Side-chain swaps in a minibinder against Salmonella enterica FMN-dependent NADH:quinone oxidoreductase

The target was the FMN-dependent NADH:quinone oxidoreductase of Salmonella enterica.

Target sequence: MKILHIDSSPMLCNSSSRKLSLALTKAICQRFPNASVTYRDLGRTPPPHLREETFLVLGGKLMSTDAQTQSEVEGIRNAIAELSLCDILVIGAPMINHSVSSGLKTWIDQVCQAGLTFRFTSTGATGLLADRPAFIVSTRGGIYSDTRHRELDHQESYLRSTLNLMGITNVHILPTEGVDKTEPGRSLAEKNSLAQIPCMLAHAFNR

Starting binder sequence: MAERLYRIVQALEPIIAELRRALFETPGDGGLNREVEAANDAARQLLITVTQLYQQAAIEEERERRQ

Predicted complex (target, then binder):
């Protein structure tokens, strides 16, 4: 059993998404004791922005002659291989400006590659990855679950759409709202989300 | 060639799904679980290899169309 665990918070300390994604991965490892975890910290070590030369080389429209482009292509192929090989995906995803962090967006730009993770068809696009459970640990400072603010939440719809593009449709969201509250409000929000983990895993793995 | 390799990608998806279901429904460390894990790893590695070959074939066929 292989777990790919991605964190993407730009906050290296006091991050609710990092705390909750760690707790989720630990709970998965308790259920599957022989699981191995591959970890990527996109907040500490963000991927490089996708450049034209690197994009053209990946698409077979250019042969790379420089070391930077070759290193970027290798990094992208490794990220795709990690994603393709994992049985379970865990993404720590703090909401930044109604969507994903810049580090997570650059990883998405790297792994969403025609011919490797999806293909074009006459009716749109279809994924090349086998489906697997994906858990999104979503955190946000405000409350977006009410009807007045739901339309401002572009994070969940974006992440579902991106994973679905690649063939990953078994998506489970662990939301935590109000993480910018003063204590004890933040700790209570985190505790309530922690309590949801056992039921989420039972639904994902037993049904 | 590219379409044949894509059909192989499509054929691997249900195989990997069945191997995954077997692993999720019977969590444990004894008996056949290690062999099923090894079979799942091999199937996923085969999918990665065939998908890379698919991309390579698709690129080559696109070049031939542009001549």
């Amino acid at each position: 059993m292989k777990i790919l665990h991605i964190d993407s918070s730009p906050m290296l300390c006091n991050s609710s998404s990092r705390k909750l994604s760690l707790a989720l991965t630990k709970a998965i490892c308790q259920r599957f004791p022989n699981a191995s975890v591959t970890y990527r910290d996109l907040g500490r070590t963000p991927p490089p922005h996708l450049r034209e030369e690197t994009f053209l080389v990946l698409g077979g429209k250019l042969m790379s002659t420089d070391a930077q482009t070759q290193s970027e292509v290798e990094g992208i192929r490794n990220a795709i291989a990690e994603l393709s090989l994992c049985d379970i995906l865990v993404i720590g995803a703090p909401m930044i400006n109604h969507s994903v962090s810049s580090g997570l967006k650059t990883w998405i730009d790297q792994v969403c590659q025609a011919g490797l993770t999806f293909r074009f068809t006459s009716t749109g696009a279809t994924g090349l990855l086998a489906d697997r459970p994906a858990f999104i640990v979503s955190t946000r400072g405000g409350i977006y679950s009410d009807t007045r603010h739901r339309e401002l939440d572009h994070q969940e719809s974006y992440l579902r759409s991106t994973l679905n593009l690649m063939g990953i449709t078994n998506v489970h969201i662990l939301p935590t709202e109000g993480v910018d509250k003063t204590e004890p409000g933040r700790s209570l929000a985190e505790k309530n989300s922690l309590a949801q983990i056992p039921c989420m895993l039972a639904h994902a793995f037993n049904r | 060639m590219a379409e044949r390799l894509y059909r192989i990608v499509q054929a691997l998806e249900p195989i990997i799904a069945e191997l995954r279901r077997a692993l999720f429904e019977t969590p444990g460390d004894g008996g056949l679980n290690r062999e099923v894990e090894a079979a799942n790893d091999a199937a996923r590695q085969l999918l990665i290899t065939v998908t890379q070959l698919y991309q390579q074939a698709a690129i080559e066929e696109e070049r031939e169309r542009r001549q």

All structures and binding effects described here were computed rather than measured.

(1) The first variant carried R20A in helix 1 of the binder, where the arginine had hydrogen-bonded to the backbone of target D131. The swap seemed to diminish predicted affinity sharply, and the starting design remained the template. The variant could not be placed reliably on the target. Alanine has neither the reach nor the donor groups of arginine, so the swap probably removed an important polar anchor.

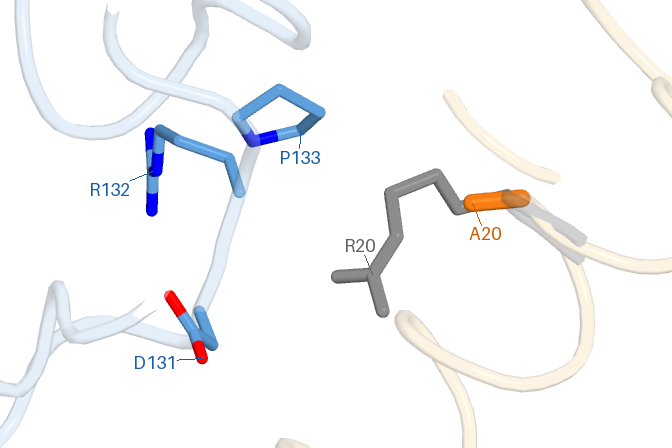
R20A, overlaid on the earlier design's pose, with the old side chain in gray, the new one in orange and target D131, R132 and P133 in blue. The close-ups each come from a single predicted structure, whose polar contacts are dashed; the text counts only contacts that most of the models share.

(2) I16L/F24R/L47W altered both helices. In helix 1, I16 had rested against target A130, while F24 lay among target M1, F32, I88, P133 and F205 and made a backbone hydrogen bond to target R31. In helix 2, L47 had only grazed target L128 and A130. The calculations suggested far poorer binding, and the template was kept. No dependable model of the complex emerged. Placing a charge in the hydrophobic pocket around F24 was a plausible cause, although the swaps were not tested separately.

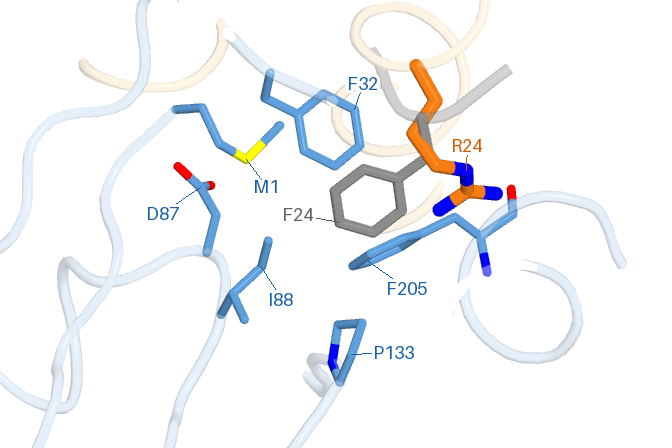
F24R, overlaid on the earlier design's pose, with target M1, F32, D87, I88, P133 and F205.

(3) Y54D replaced a helix 2 tyrosine that had lain against target G115, R119 and L128. This swap was predicted to weaken the interaction greatly and was not retained. The variant's position on the target was uncertain. A short, charged aspartate probably could not cover the surface that the aromatic ring had occupied, even with the positive charge of target R119 nearby.

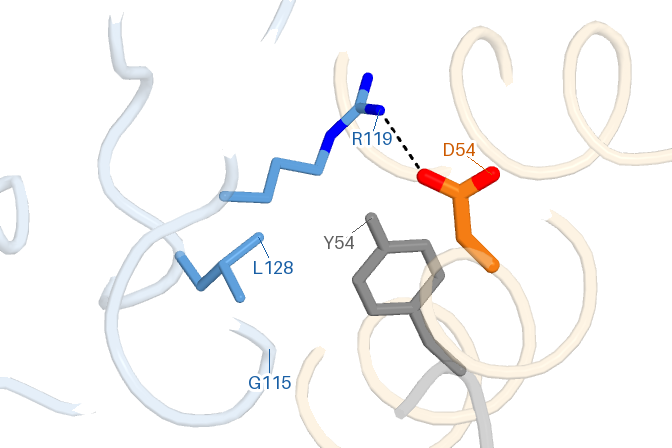
Y54D with target G115, R119 and L128.

(4) E13R reversed the charge of a helix 1 residue that had touched target A130. In the predictions, this mutant looked like a large improvement, and it became the template. R13 hydrogen-bonded to the backbone of target G127 and L129 and lay along the whole stretch from G127 to A130. Arginine can donate hydrogen bonds to backbone carbonyls, as glutamate cannot, which likely explained much of the gain. Elsewhere, binder Y6 gained a hydrogen bond to target T126, and binder Q10 and R20 bonded to the backbone of target G127 and C86, respectively. Binder D41 lost its salt bridge to target K2, and binder R44 lost its bond to target C86 and its packing against target D87.

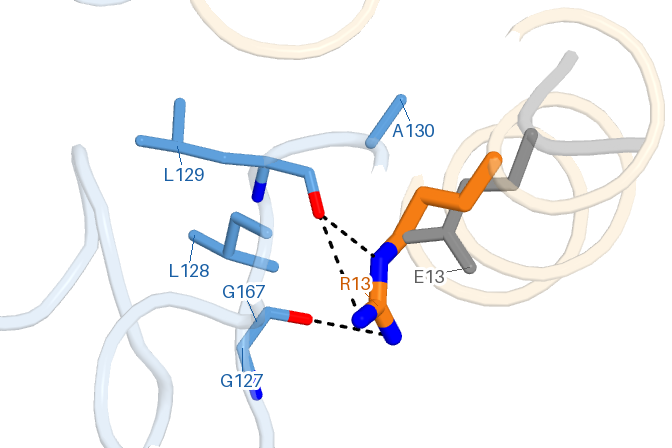
E13R with target G127, L128, L129, A130 and G167.

(5) R21W changed a helix 1 position that had made no consistent contact with the target. Put simply, the binder was expected to hold on about as tightly as before, and the template did not change. The tryptophan settled against target F205 and R207, while binder P27 lost contact with target R31. The added packing may have been too peripheral to matter, or may have been offset by that loss.

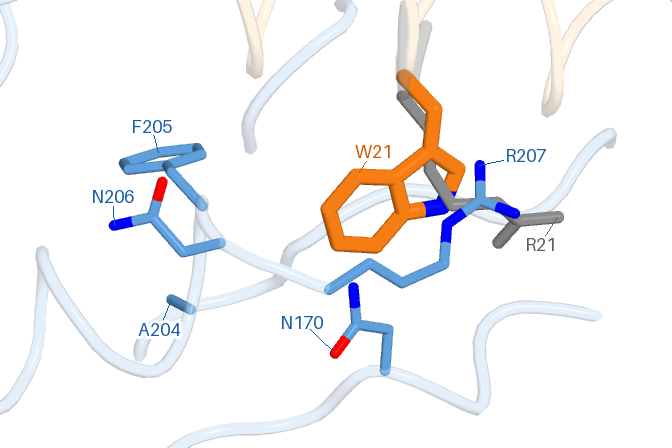
R21W with target N170, A204, F205, N206 and R207.

(6) N40A removed a helix 2 amide that had hydrogen-bonded to target D87. The swap seemed to leave predicted affinity intact and was not carried forward. A40 had no lasting contact with the target, and packing was also lost between binder L23 and target M1 and between binder R44 and target K2. The hydrogen bond was apparently dispensable, perhaps because binder R20 and R44 also engaged target D87.

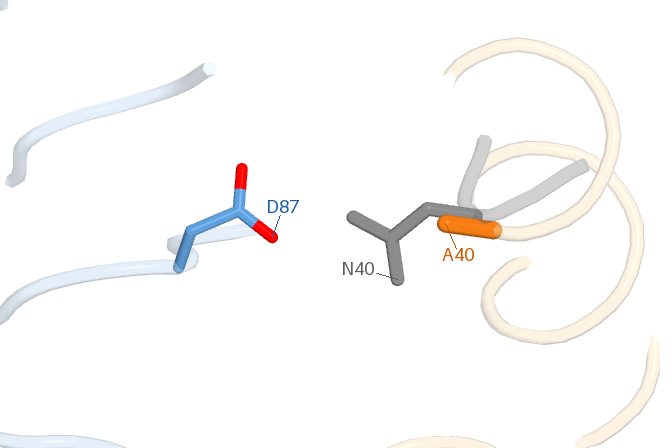
N40A with target D87.

(7) R13Y/F24M/R44H changed the arginine lying along target G127 to A130, the phenylalanine in the hydrophobic pocket, and a helix 2 arginine. The last had touched target K2 and L85, bonded to the L85 backbone and formed a salt bridge with target D87. Modelling suggested much poorer binding, and the template stood. No trustworthy bound arrangement was obtained. Loss of the R13 hydrogen bonds and a looser fit of methionine in the pocket could both have contributed, but the effect could not be assigned to any one swap.

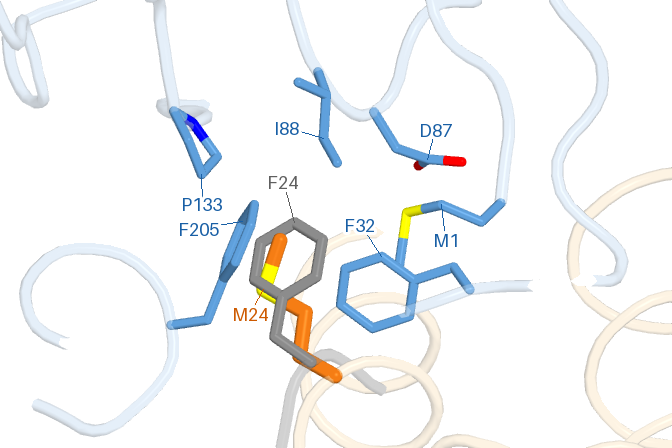
F24M with target M1, F32, D87, I88, P133 and F205.

(8) R20H/P27A/R63M spanned both helices and the connecting loop. R20 had bonded to the backbone of target C86 and D131 and formed a salt bridge with target D87, close to the like charge of target R132. P27 had touched target R31 and F32, and R63 had bonded to the backbone of target G60. The combination was predicted to weaken the interaction and was set aside. H20 hydrogen-bonded to target D87 but lacked the salt bridge and the arginine's backbone bonds. A27 touched only target F32, M63 scarcely reached target G60, and binder R44 lost its bond to target L85. The thinner polar network was a likely cause, though no swap was isolated.

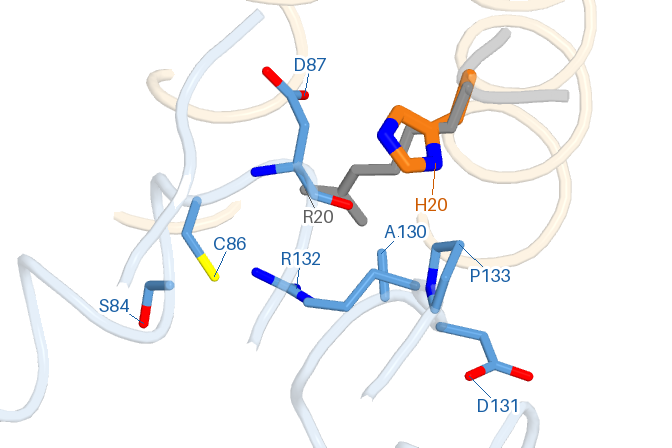
R20H with target S84, C86, D87, A130, D131, R132 and P133.

(9) R44A truncated the helix 2 arginine that had contacted target K2, L85 and D87. In terms of predicted binding, the mutant looked about even with the template, which was kept. A44 only brushed target L85. Binder D41 regained its salt bridge with target K2 but sat near the like charge of target D87, and binder Y6 lost its bond to target T126. Arginine thus appeared to offer little net benefit here, possibly because the restored salt bridge compensated for its removal.

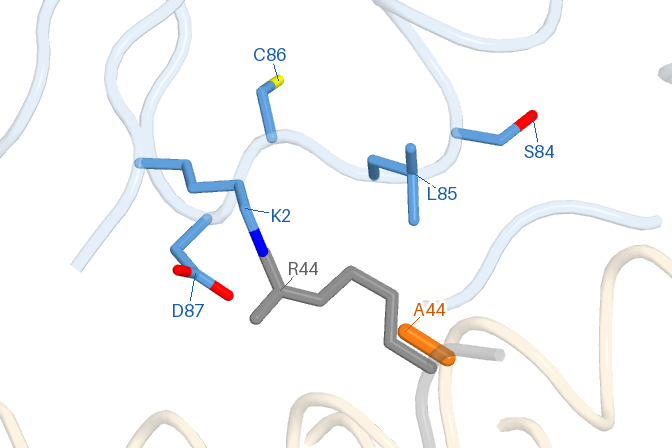
R44A with target K2, S84, L85, C86 and D87.

(10) Q10M replaced a helix 1 glutamine that had hydrogen-bonded to the backbone of target G127. In short, the modelled binder held the target much as before, and the swap was not adopted. M10 leaned on target T126, while the bond from binder Y6 to that residue and the contact of binder L23 with target M1 disappeared. New nonpolar contact may have roughly balanced these losses.

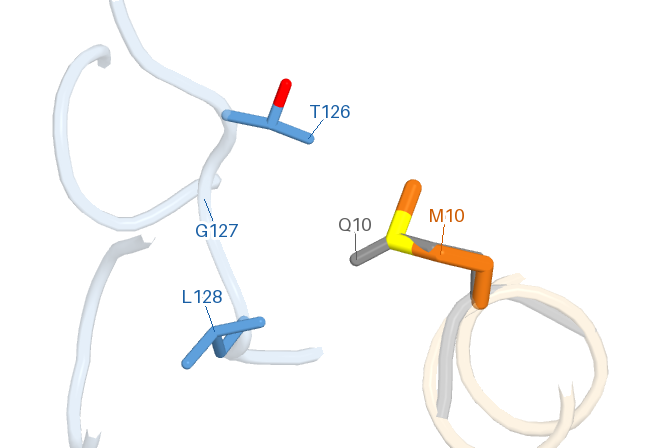
Q10M with target T126, G127 and L128.

(11) R44L put a branched hydrophobic residue in place of the arginine that had bonded to target D87 and the backbone of target L85. The swap seemed to reduce computed affinity severely, and the template was retained. The models gave no reliable placement for this variant. Because alanine had been tolerated, loss of the positive charge was not a sufficient explanation. Leucine may instead have crowded these polar groups or shielded them from water without offering a hydrogen bond.

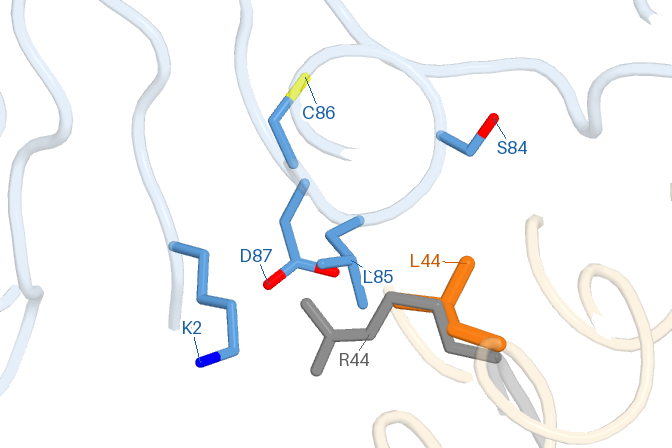
R44L, overlaid on the earlier design's pose, with target K2, S84, L85, C86 and D87.

(12) R44K exchanged the same arginine, with its contacts to target K2, L85 and D87, for lysine. The predictions suggested better binding, and this variant became the template, now carrying E13R/R44K. K44 preserved the bond to the target L85 backbone and the salt bridge with target D87, and packed against both residues. It did not pack against target K2, and binder L23 lost contact with target M1. The smaller charged group probably fitted more easily into a site flanked by positive target residues K2 and R132.

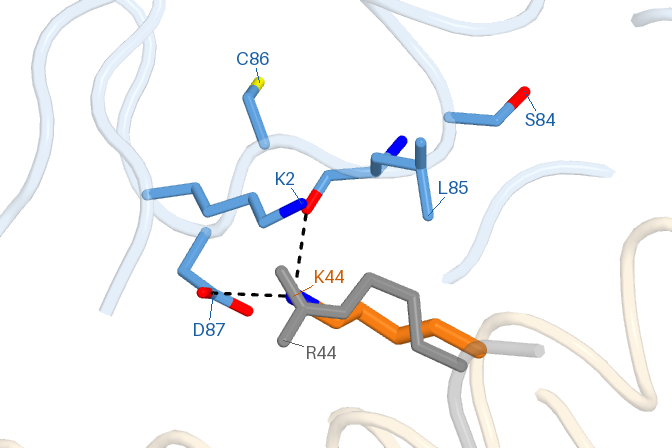
R44K with target K2, S84, L85, C86 and D87.

(13) I16V/R21W/I48L combined two conservative swaps with the tryptophan tried earlier. In helix 1, I16 had touched target A130 and R21 had lacked a stable partner; in helix 2, I48 had rested on target S84 and L85. Together the swaps were predicted to strengthen the interaction, and all three entered the template. V16 still touched target A130, W21 lay against target F205 and R207, and L48 contacted target A81 and L85. Binder L23 and L47 gained packing with target M1 and A130, respectively, and the backbone of binder G28 bonded to target N34. Hydrogen bonds from binder R20 to target A130 and from binder F24 to target R31 were lost. Better overall packing was a plausible reason. R21W alone had been neutral on an earlier template, and the individual contributions remained unresolved.

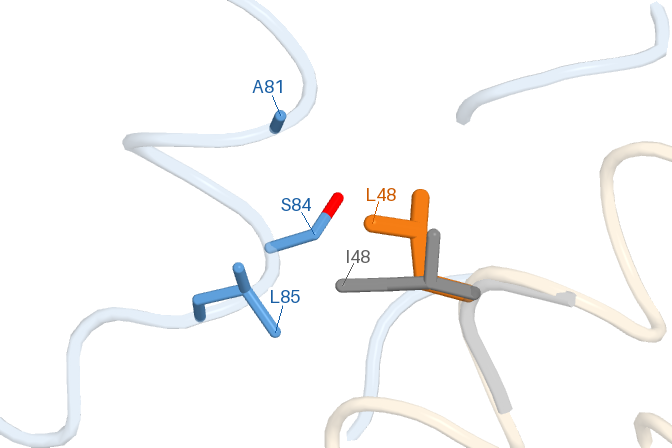
I48L with target A81, S84 and L85.

(14) Q55H altered a helix 2 glutamine that had bonded to the backbone of target L58 and touched target G115 and L116. By prediction, the mutant looked neither better nor worse, and the template kept Q55. Histidine reproduced the same contacts, suggesting that a ring nitrogen could stand in for the amide as a donor.

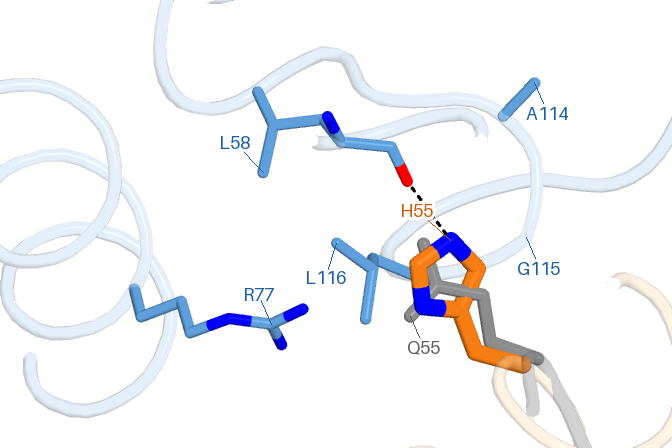
Q55H with target L58, R77, A114, G115 and L116.

(15) A17S added a hydroxyl to a helix 1 residue that had made only glancing contact with target A130 and D131. Simply stated, the binder was predicted to hold about as firmly as before, and the swap was not kept. S17 hydrogen-bonded to the backbone of target D131, but that bond may only have repaid the cost of taking the hydroxyl out of water.

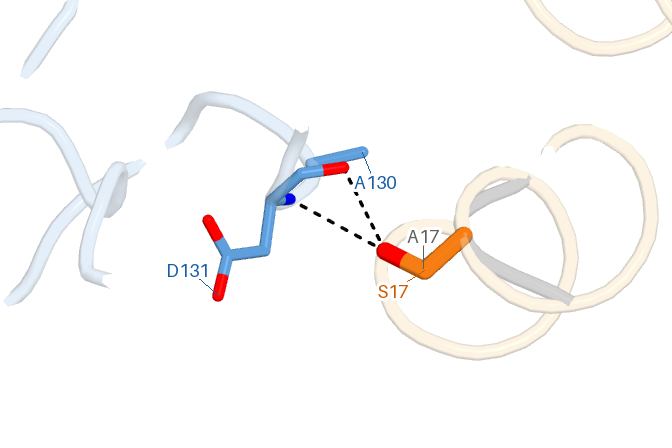
A17S with target A130 and D131.

The best design overall was variant 13, which carried E13R/I16V/R21W/R44K/I48L. It was predicted to bind far better than the starting design, and its interface was modelled with confidence.

Final binder sequence: MAERLYRIVQALRPIVAELRWALFETPGDGGLNREVEAANDAAKQLLLTVTQLYQQAAIEEERERRQ

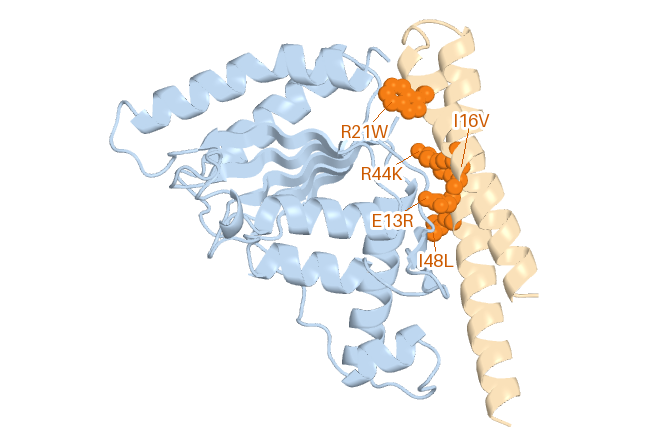
The final complex, with the target in pale blue, the binder in pale orange and the side chains that differ from the start as orange spheres.

The predictions favored a binder that offered long, positively charged donors to the target's backbone and to its D87: arginine at position 13 for target G127 and L129, arginine at 20 for target C86, D87 and D131, and lysine at 44 for target L85 and D87. They also favored an aromatic Y54 against target G115, R119 and L128. Support for F24 in the hydrophobic pocket, and for nonpolar V16, W21 and L48, came only from combined swaps. Binder positions 10, 17, 40 and 55 tolerated the alternatives tried without predicted gain. The changes to avoid were truncating R20, placing aspartate at 54 or leucine at 44 and, less certainly, replacing F24.